Q: The target is large ribosomal subunit protein bL17 from Desulforamulus reducens: MGYRRFGLTTGHRKAMLRNLVTSLFRDERIETTGPRAKDVRSIAEKLVTVAKKGDLAARRQCLEYIYEEDVVRKLFDTIAPQYAERQGGYTRIIKVGYRRGDAAEMVLLELV

The starting binder is a nanobody, numbered sequentially: EVQLVESGGGLVQAGGSLRLSCVASGITLADGATAWYRQPPGNERDWVATIGFEYIAYADSVKGRFTVSRDNAKNTLYLQMNSLEPEDTATYYCWDNKAQIWGQGTLVTVSS

A: All structures and binding effects here are model predictions, so experiments might show something different.

Q: The first variant is A33T/T50S/G52N. The binder's CDR1 Ala33 rests on target Asp77 and Pro81, while in CDR2, Thr50 meets Thr78 and Pro81 and Gly52 grazes Asp77. What happens?

A: It ranks far worse, with no reliable binding pose. Larger side chains at 33 and 52 may crowd the target helix, though no mutation can be singled out.

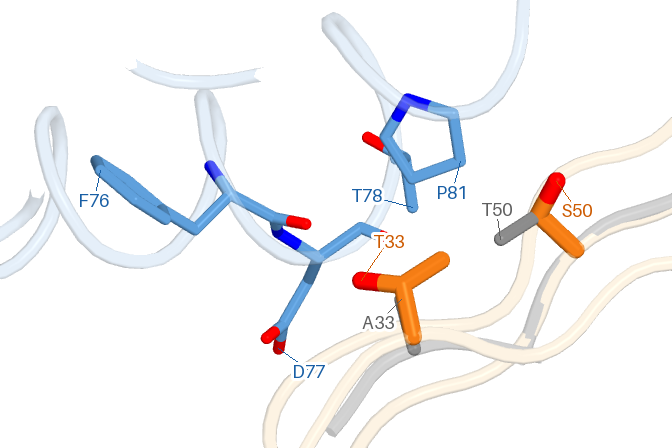
A33T and T50S by target Asp77, Thr78 and Pro81, with old side chains gray, new ones orange and target residues blue. Throughout, dashed lines are the polar contacts of just the one model drawn; the text follows the consensus of the predictions, so the two can differ.

Q: What about A33N/Y55N/N97Y? Besides Ala33, this replaces Tyr55, which lies against target Arg73, Lys74 and Asp77 and hydrogen-bonds to Asp77 through its backbone, and CDR3's Asn97, which touches target Pro81.

A: A large predicted loss. The complex becomes uncertain, possibly because ring packing disappears at 55 while bulk arrives at 33 and 97.

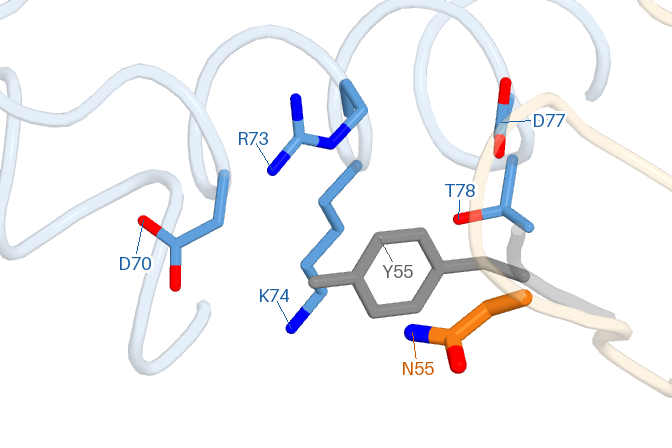
Y55N near target Arg73, Lys74 and Asp77.

Q: F53L/Y55W/K98Y enlarges that Tyr55 ring. Binder Phe53 makes a backbone hydrogen bond to target Asp77, and CDR3's Lys98 brushes target Lys53 and Gly54. How does it fare?

A: It ranks worse and has no dependable pose. The altered rings might unsettle CDR2, but the cause is unresolved.

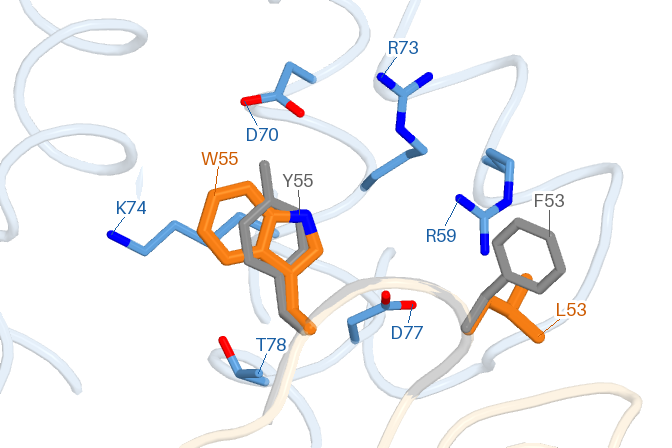
Y55W and F53L near target Arg59, Arg73, Lys74 and Asp77.

Q: And Y55G alone, removing the ring that lies along target Arg73, Lys74 and Asp77?

A: Predicted affinity is much lower, and the binder's placement is unclear. In this background, CDR2 probably relies on the ring's packing.

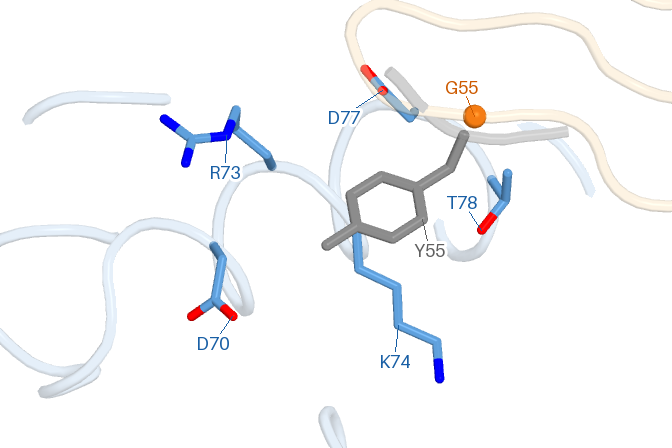
Y55G beside target Arg73, Lys74 and Asp77.

Q: I56Y changes a CDR2 isoleucine that only skims target Thr78. Does it matter?

A: It ranks better and becomes the template. Tyr56 touches Thr78 just as lightly, so the contacts don't explain the gain.

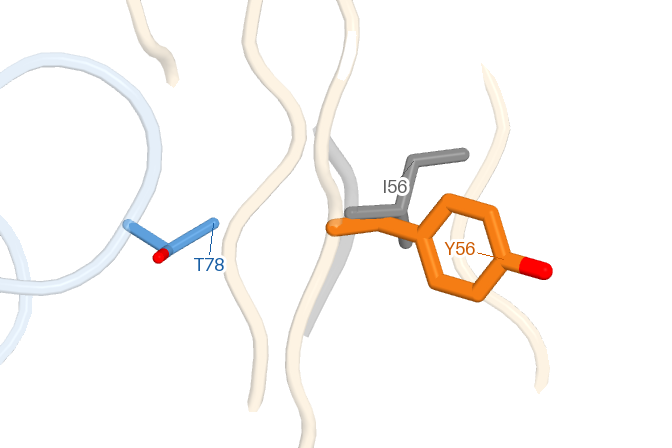
I56Y near target Thr78.

Q: In I51P/G52V/Q100L, binder Ile51 and Gly52 both graze target Asp77, and CDR3's Gln100 hydrogen-bonds to the backbone of target Lys52. What follows?

A: It is predicted to impair binding severely, leaving no trustworthy pose. Proline and valine could distort CDR2, and leucine's side chain cannot form hydrogen bonds.

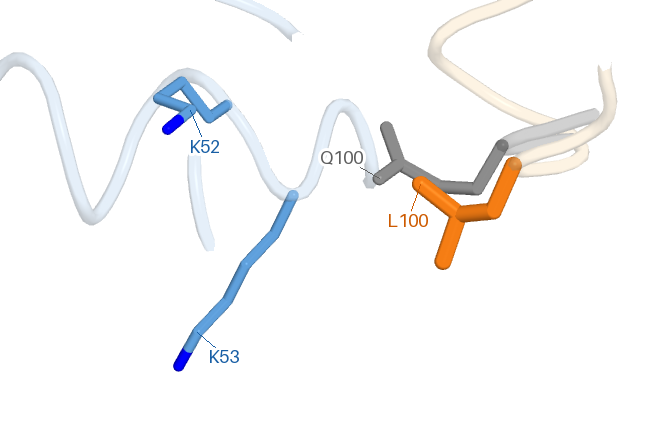
Q100L beside target Lys52 and Lys53.

Q: T50A/Y55G/N97Q trims binder Thr50, on target Thr78 and Pro81, removes the Tyr55 ring from around Lys74, and lengthens binder Asn97, on Pro81. What is the result?

A: A predicted gain, making this the template. Ala50 keeps Pro81, and Gly55 keeps the backbone bond to Asp77. Gln97 hydrogen-bonds to the backbones of target Ala51 and Phe76 and touches target Gly54. Binder Arg45 gains a salt bridge with target Glu85, and binder Trp95 picks up Pro81 as Ala33 loses it. Since Y55G alone was costly, the accompanying mutations or Tyr56 apparently compensate, perhaps through glutamine's longer reach.

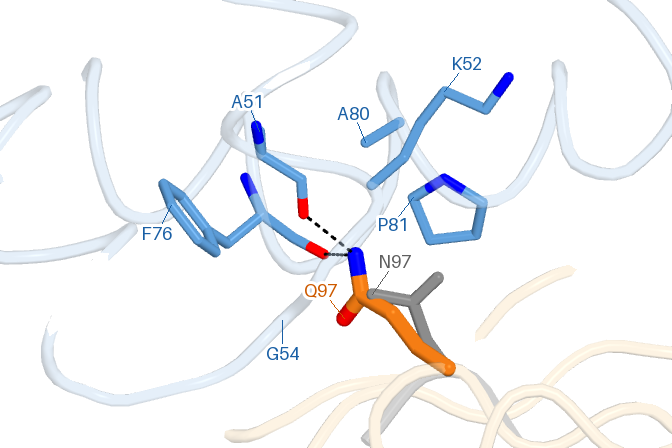
N97Q among target Ala51, Gly54, Phe76 and Pro81.

Q: Next is G52A/E54M/A57R, all in CDR2. Gly52 skims target Asp77, Glu54 has a salt bridge with Arg73 and a backbone bond to Asp77, and Ala57 rests on Thr78.

A: Predicted affinity is far lower, with no settled pose. Methionine cannot keep the salt bridge, and the other two mutations may add crowding.

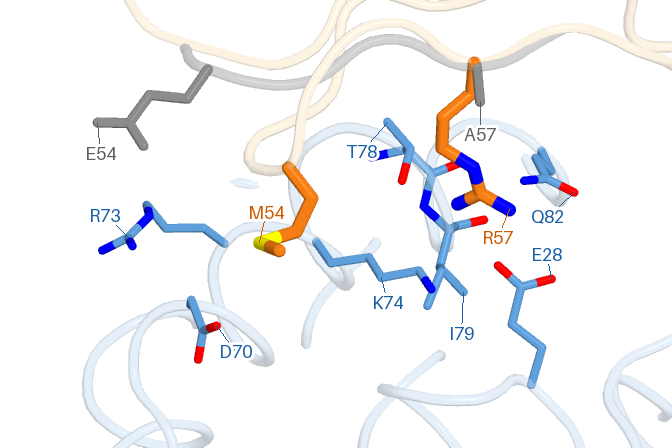
E54M and A57R near target Arg73, Lys74, Thr78 and Gln82.

Q: And G52R/Y56H/K98R? These binder residues lightly touch target Asp77, Thr78 and Lys53, respectively.

A: The variant ranks much worse and cannot be placed with confidence. Every variant replacing Gly52 has lost heavily, suggesting little room there, though that change never comes alone.

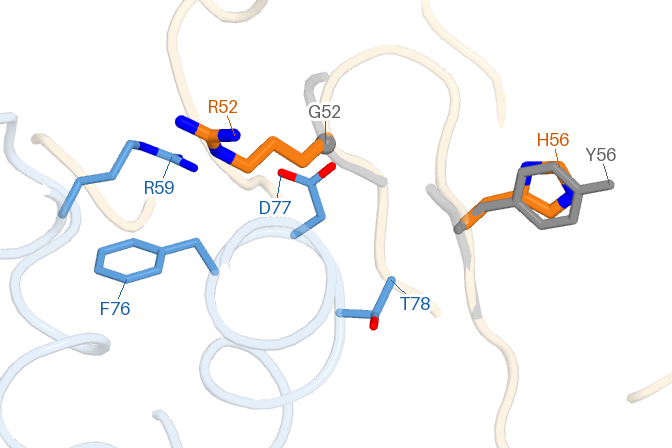
G52R and Y56H near target Phe76, Asp77 and Thr78.

Q: I51T/E54D/Y56W shortens the binder's acid that pairs with target Arg73, and changes residues grazing Asp77 and Thr78. How does it rank?

A: Far worse. The binder shifts, none of the new residues holds a steady contact, and binder Trp95 and Gln97 lose contacts too. Aspartate may be too short for the salt bridge, though its effect isn't isolated.

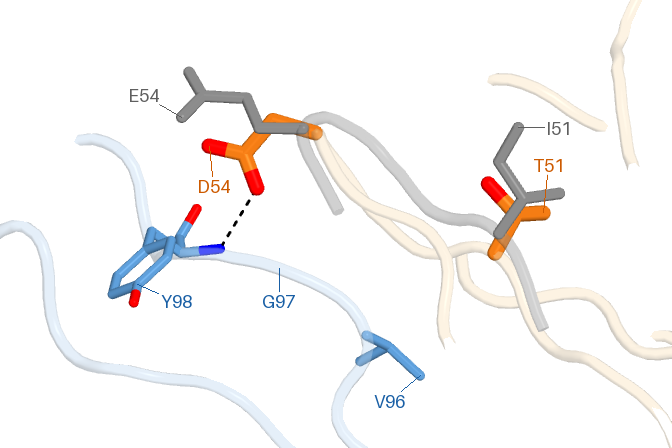
E54D and I51T, with target Val96, Gly97 and Tyr98.

Q: In A35G/I51L/F53W, CDR1's Ala35 barely reaches target Pro81, and Ile51 skims Asp77. Binder Phe53 bonds to Asp77 through its backbone and, in this template, leans on target Arg59.

A: Predicted affinity is about unchanged, so the template stays. Trp53 keeps the backbone bond without the Arg59 packing, Leu51 still skims Asp77, and Gly35 has no lasting contact. Binder Ala33 takes over Pro81 from Trp95, and Gln97 trades target Ala51 and Gly54 for Lys52. These exchanges may roughly cancel.

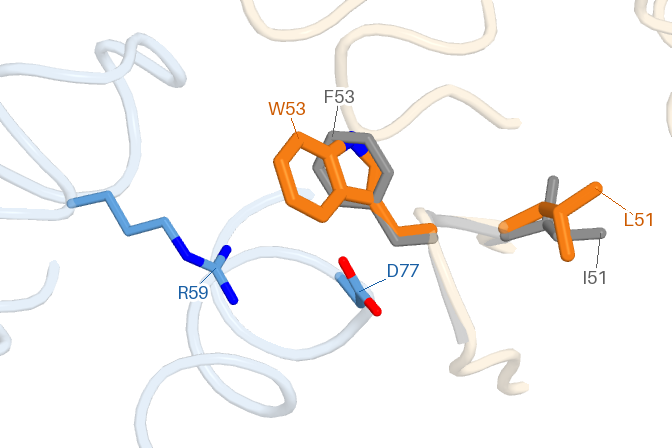
F53W and I51L near target Arg59 and Asp77.

Q: What of A33L/F53L/K98P? Binder Ala33 sits on target Asp77, Phe53 contacts Arg59 and Asp77, and Lys98 brushes target Lys53.

A: The predicted loss is large, and no clear pose emerges. Leucine may overfill position 33, or proline may bend CDR3 unfavorably.

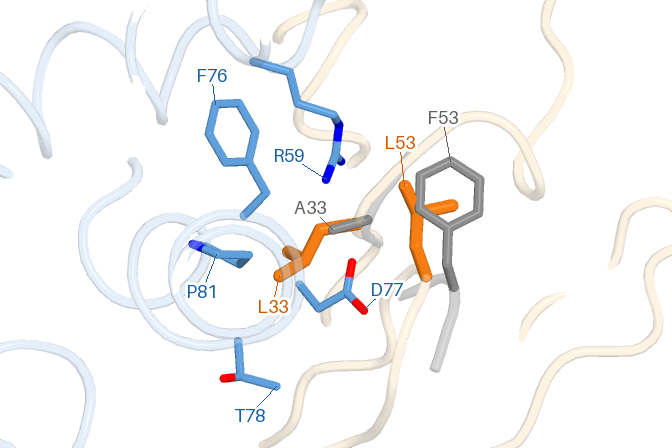
A33L and F53L near target Arg59, Asp77 and Pro81.

Q: A35W puts a large ring where the binder's alanine just reaches target Pro81. What does that do?

A: It is predicted to impair binding greatly, with the pose in doubt. The space facing Pro81 is probably too shallow for tryptophan.

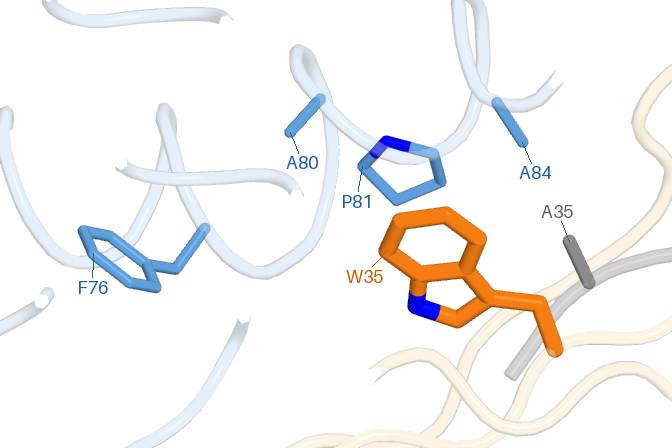
A35W beside target Ala80, Pro81 and Ala84.

Q: And A57L, enlarging the CDR2 alanine that rests on target Thr78?

A: It ranks far worse. Leu57 still packs against Thr78, so the contacts offer no explanation, although a tight fit is plausible.

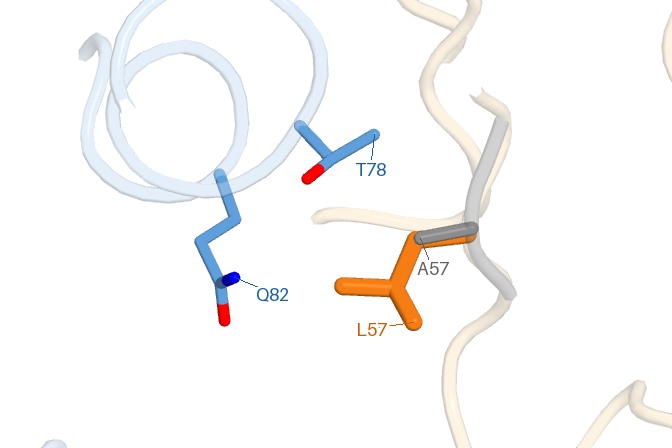
A57L beside target Thr78 and Gln82.

Q: Q100H replaces the CDR3 glutamine bonded to the backbone of target Lys52. How does histidine do?

A: Predicted affinity is higher, and this becomes the template. His100 keeps that bond and adds packing on target Lys53, likely because a flat polar ring can do both. Binder Lys98 settles on target Gly54, Gln97 moves from target Ala51 and Gly54 to Lys52, and Trp95 lets go of Pro81.

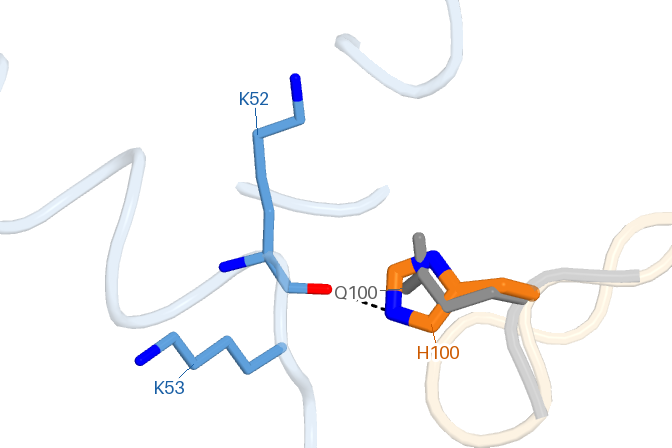
Q100H beside target Lys52 and Lys53.

Q: What about F53R, at the CDR2 residue whose backbone bonds to target Asp77?

A: A large predicted loss, without a convincing pose. An aromatic ring may support the loop, and arginine could be repelled by nearby target Arg59.

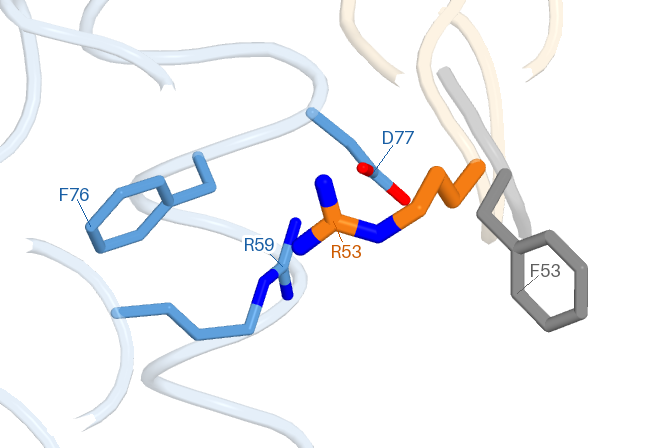
F53R near target Arg59, Phe76 and Asp77.

Q: Q97S shortens the CDR3 glutamine that touches target Lys52 and bonds to its backbone. What happens?

A: Predicted affinity is much lower. Ser97 instead touches and hydrogen-bonds to target Glu31, elsewhere on the surface. Serine is presumably too short to anchor CDR3 at the original site.

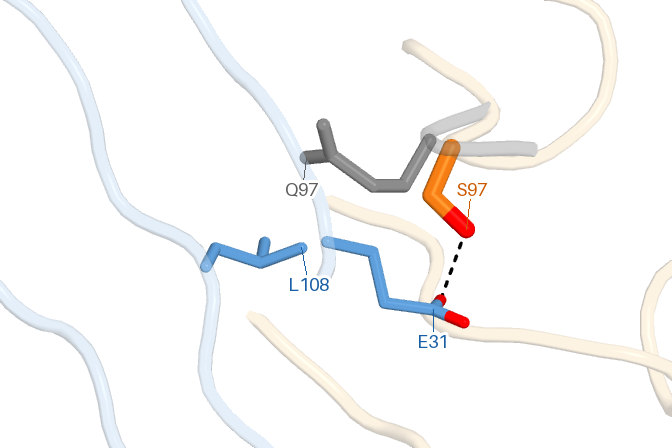
Q97S with target Glu31 and Leu108.

Q: G55A adds a methyl where the binder's backbone bonds to target Asp77. What is the effect?

A: It ranks worse. The bond disappears, and Ala55 only grazes Asp77 and Thr78. The methyl may nudge the loop without adding useful contact.

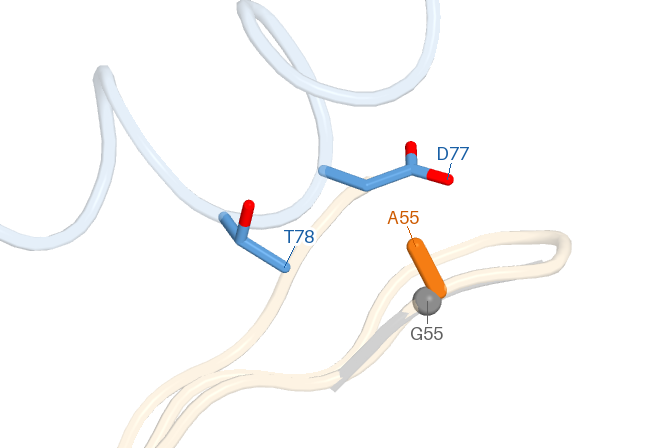
G55A beside target Asp77 and Thr78.

Q: G55N/Q97L/K98T changes that same glycine, along with binder Gln97, bonded to target Lys52, and Lys98, resting on target Gly54. How does it compare?

A: It is predicted to improve binding and becomes the template. Asn55 keeps the backbone bond, adds a side-chain hydrogen bond to Asp77, and packs on it and Lys74. Leu97 nestles among target Lys52, Gly54, Phe76, Ala80 and Pro81, while Thr98 touches Gly54 and bonds to its backbone. Binder Ala50 also reaches Thr78, and His100 bonds to the backbone of target Lys53. Leucine plausibly suits this largely nonpolar patch, but the credit is shared.

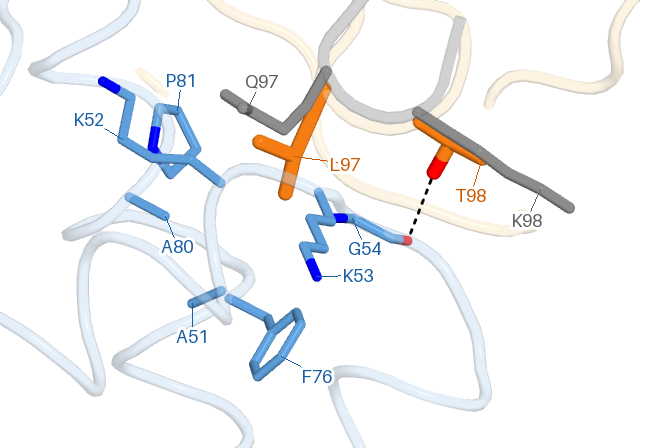
Q97L and K98T among target Lys52, Gly54, Phe76, Ala80 and Pro81.

Q: Which design is best overall?

A: That one, carrying T50A/Y55N/I56Y/N97L/K98T/Q100H relative to the start. It ranks far better than the starting nanobody and has a confidently predicted interface: EVQLVESGGGLVQAGGSLRLSCVASGITLADGATAWYRQPPGNERDWVAAIGFENYAYADSVKGRFTVSRDNAKNTLYLQMNSLEPEDTATYYCWDLTAHIWGQGTLVTVSS

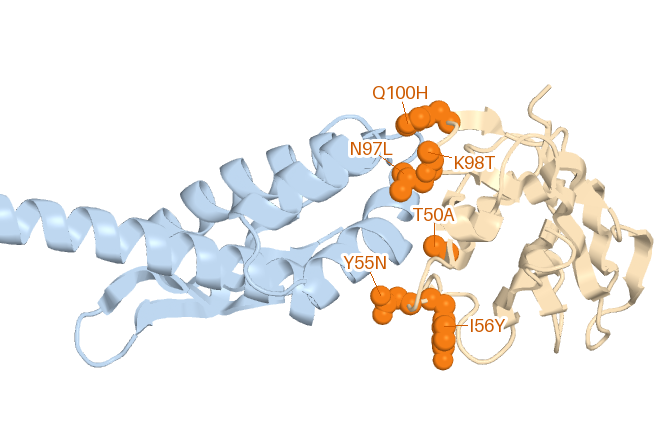
The whole final complex, target pale blue and binder pale orange, with side chains that differ from the start as orange spheres.

Q: What does this target want from a binder?

A: The predictions favor a CDR2 whose backbone at 53 to 55 hydrogen-bonds to target Asp77. They favor an aromatic residue at binder position 53, glutamate at 54 to pair with target Arg73, asparagine at 55 in the final background, and tyrosine at 56, for unclear reasons.

In CDR3, they favor leucine at 97 against target Phe76, Ala80 and Pro81, with threonine at 98 and histidine at 100 bonding to the target's backbone from Lys52 to Gly54. Binder Trp95 and framework Tyr37, Arg45, Trp47 and Trp102 cover target Pro81 through Glu85, though none is varied.

Binder positions 33, 35, 50, 52 and 57 appear best kept small, with direct evidence only at 35 and 57. The predictions argue against bulk there, and against arginine at 53, alanine at 55 and serine at 97.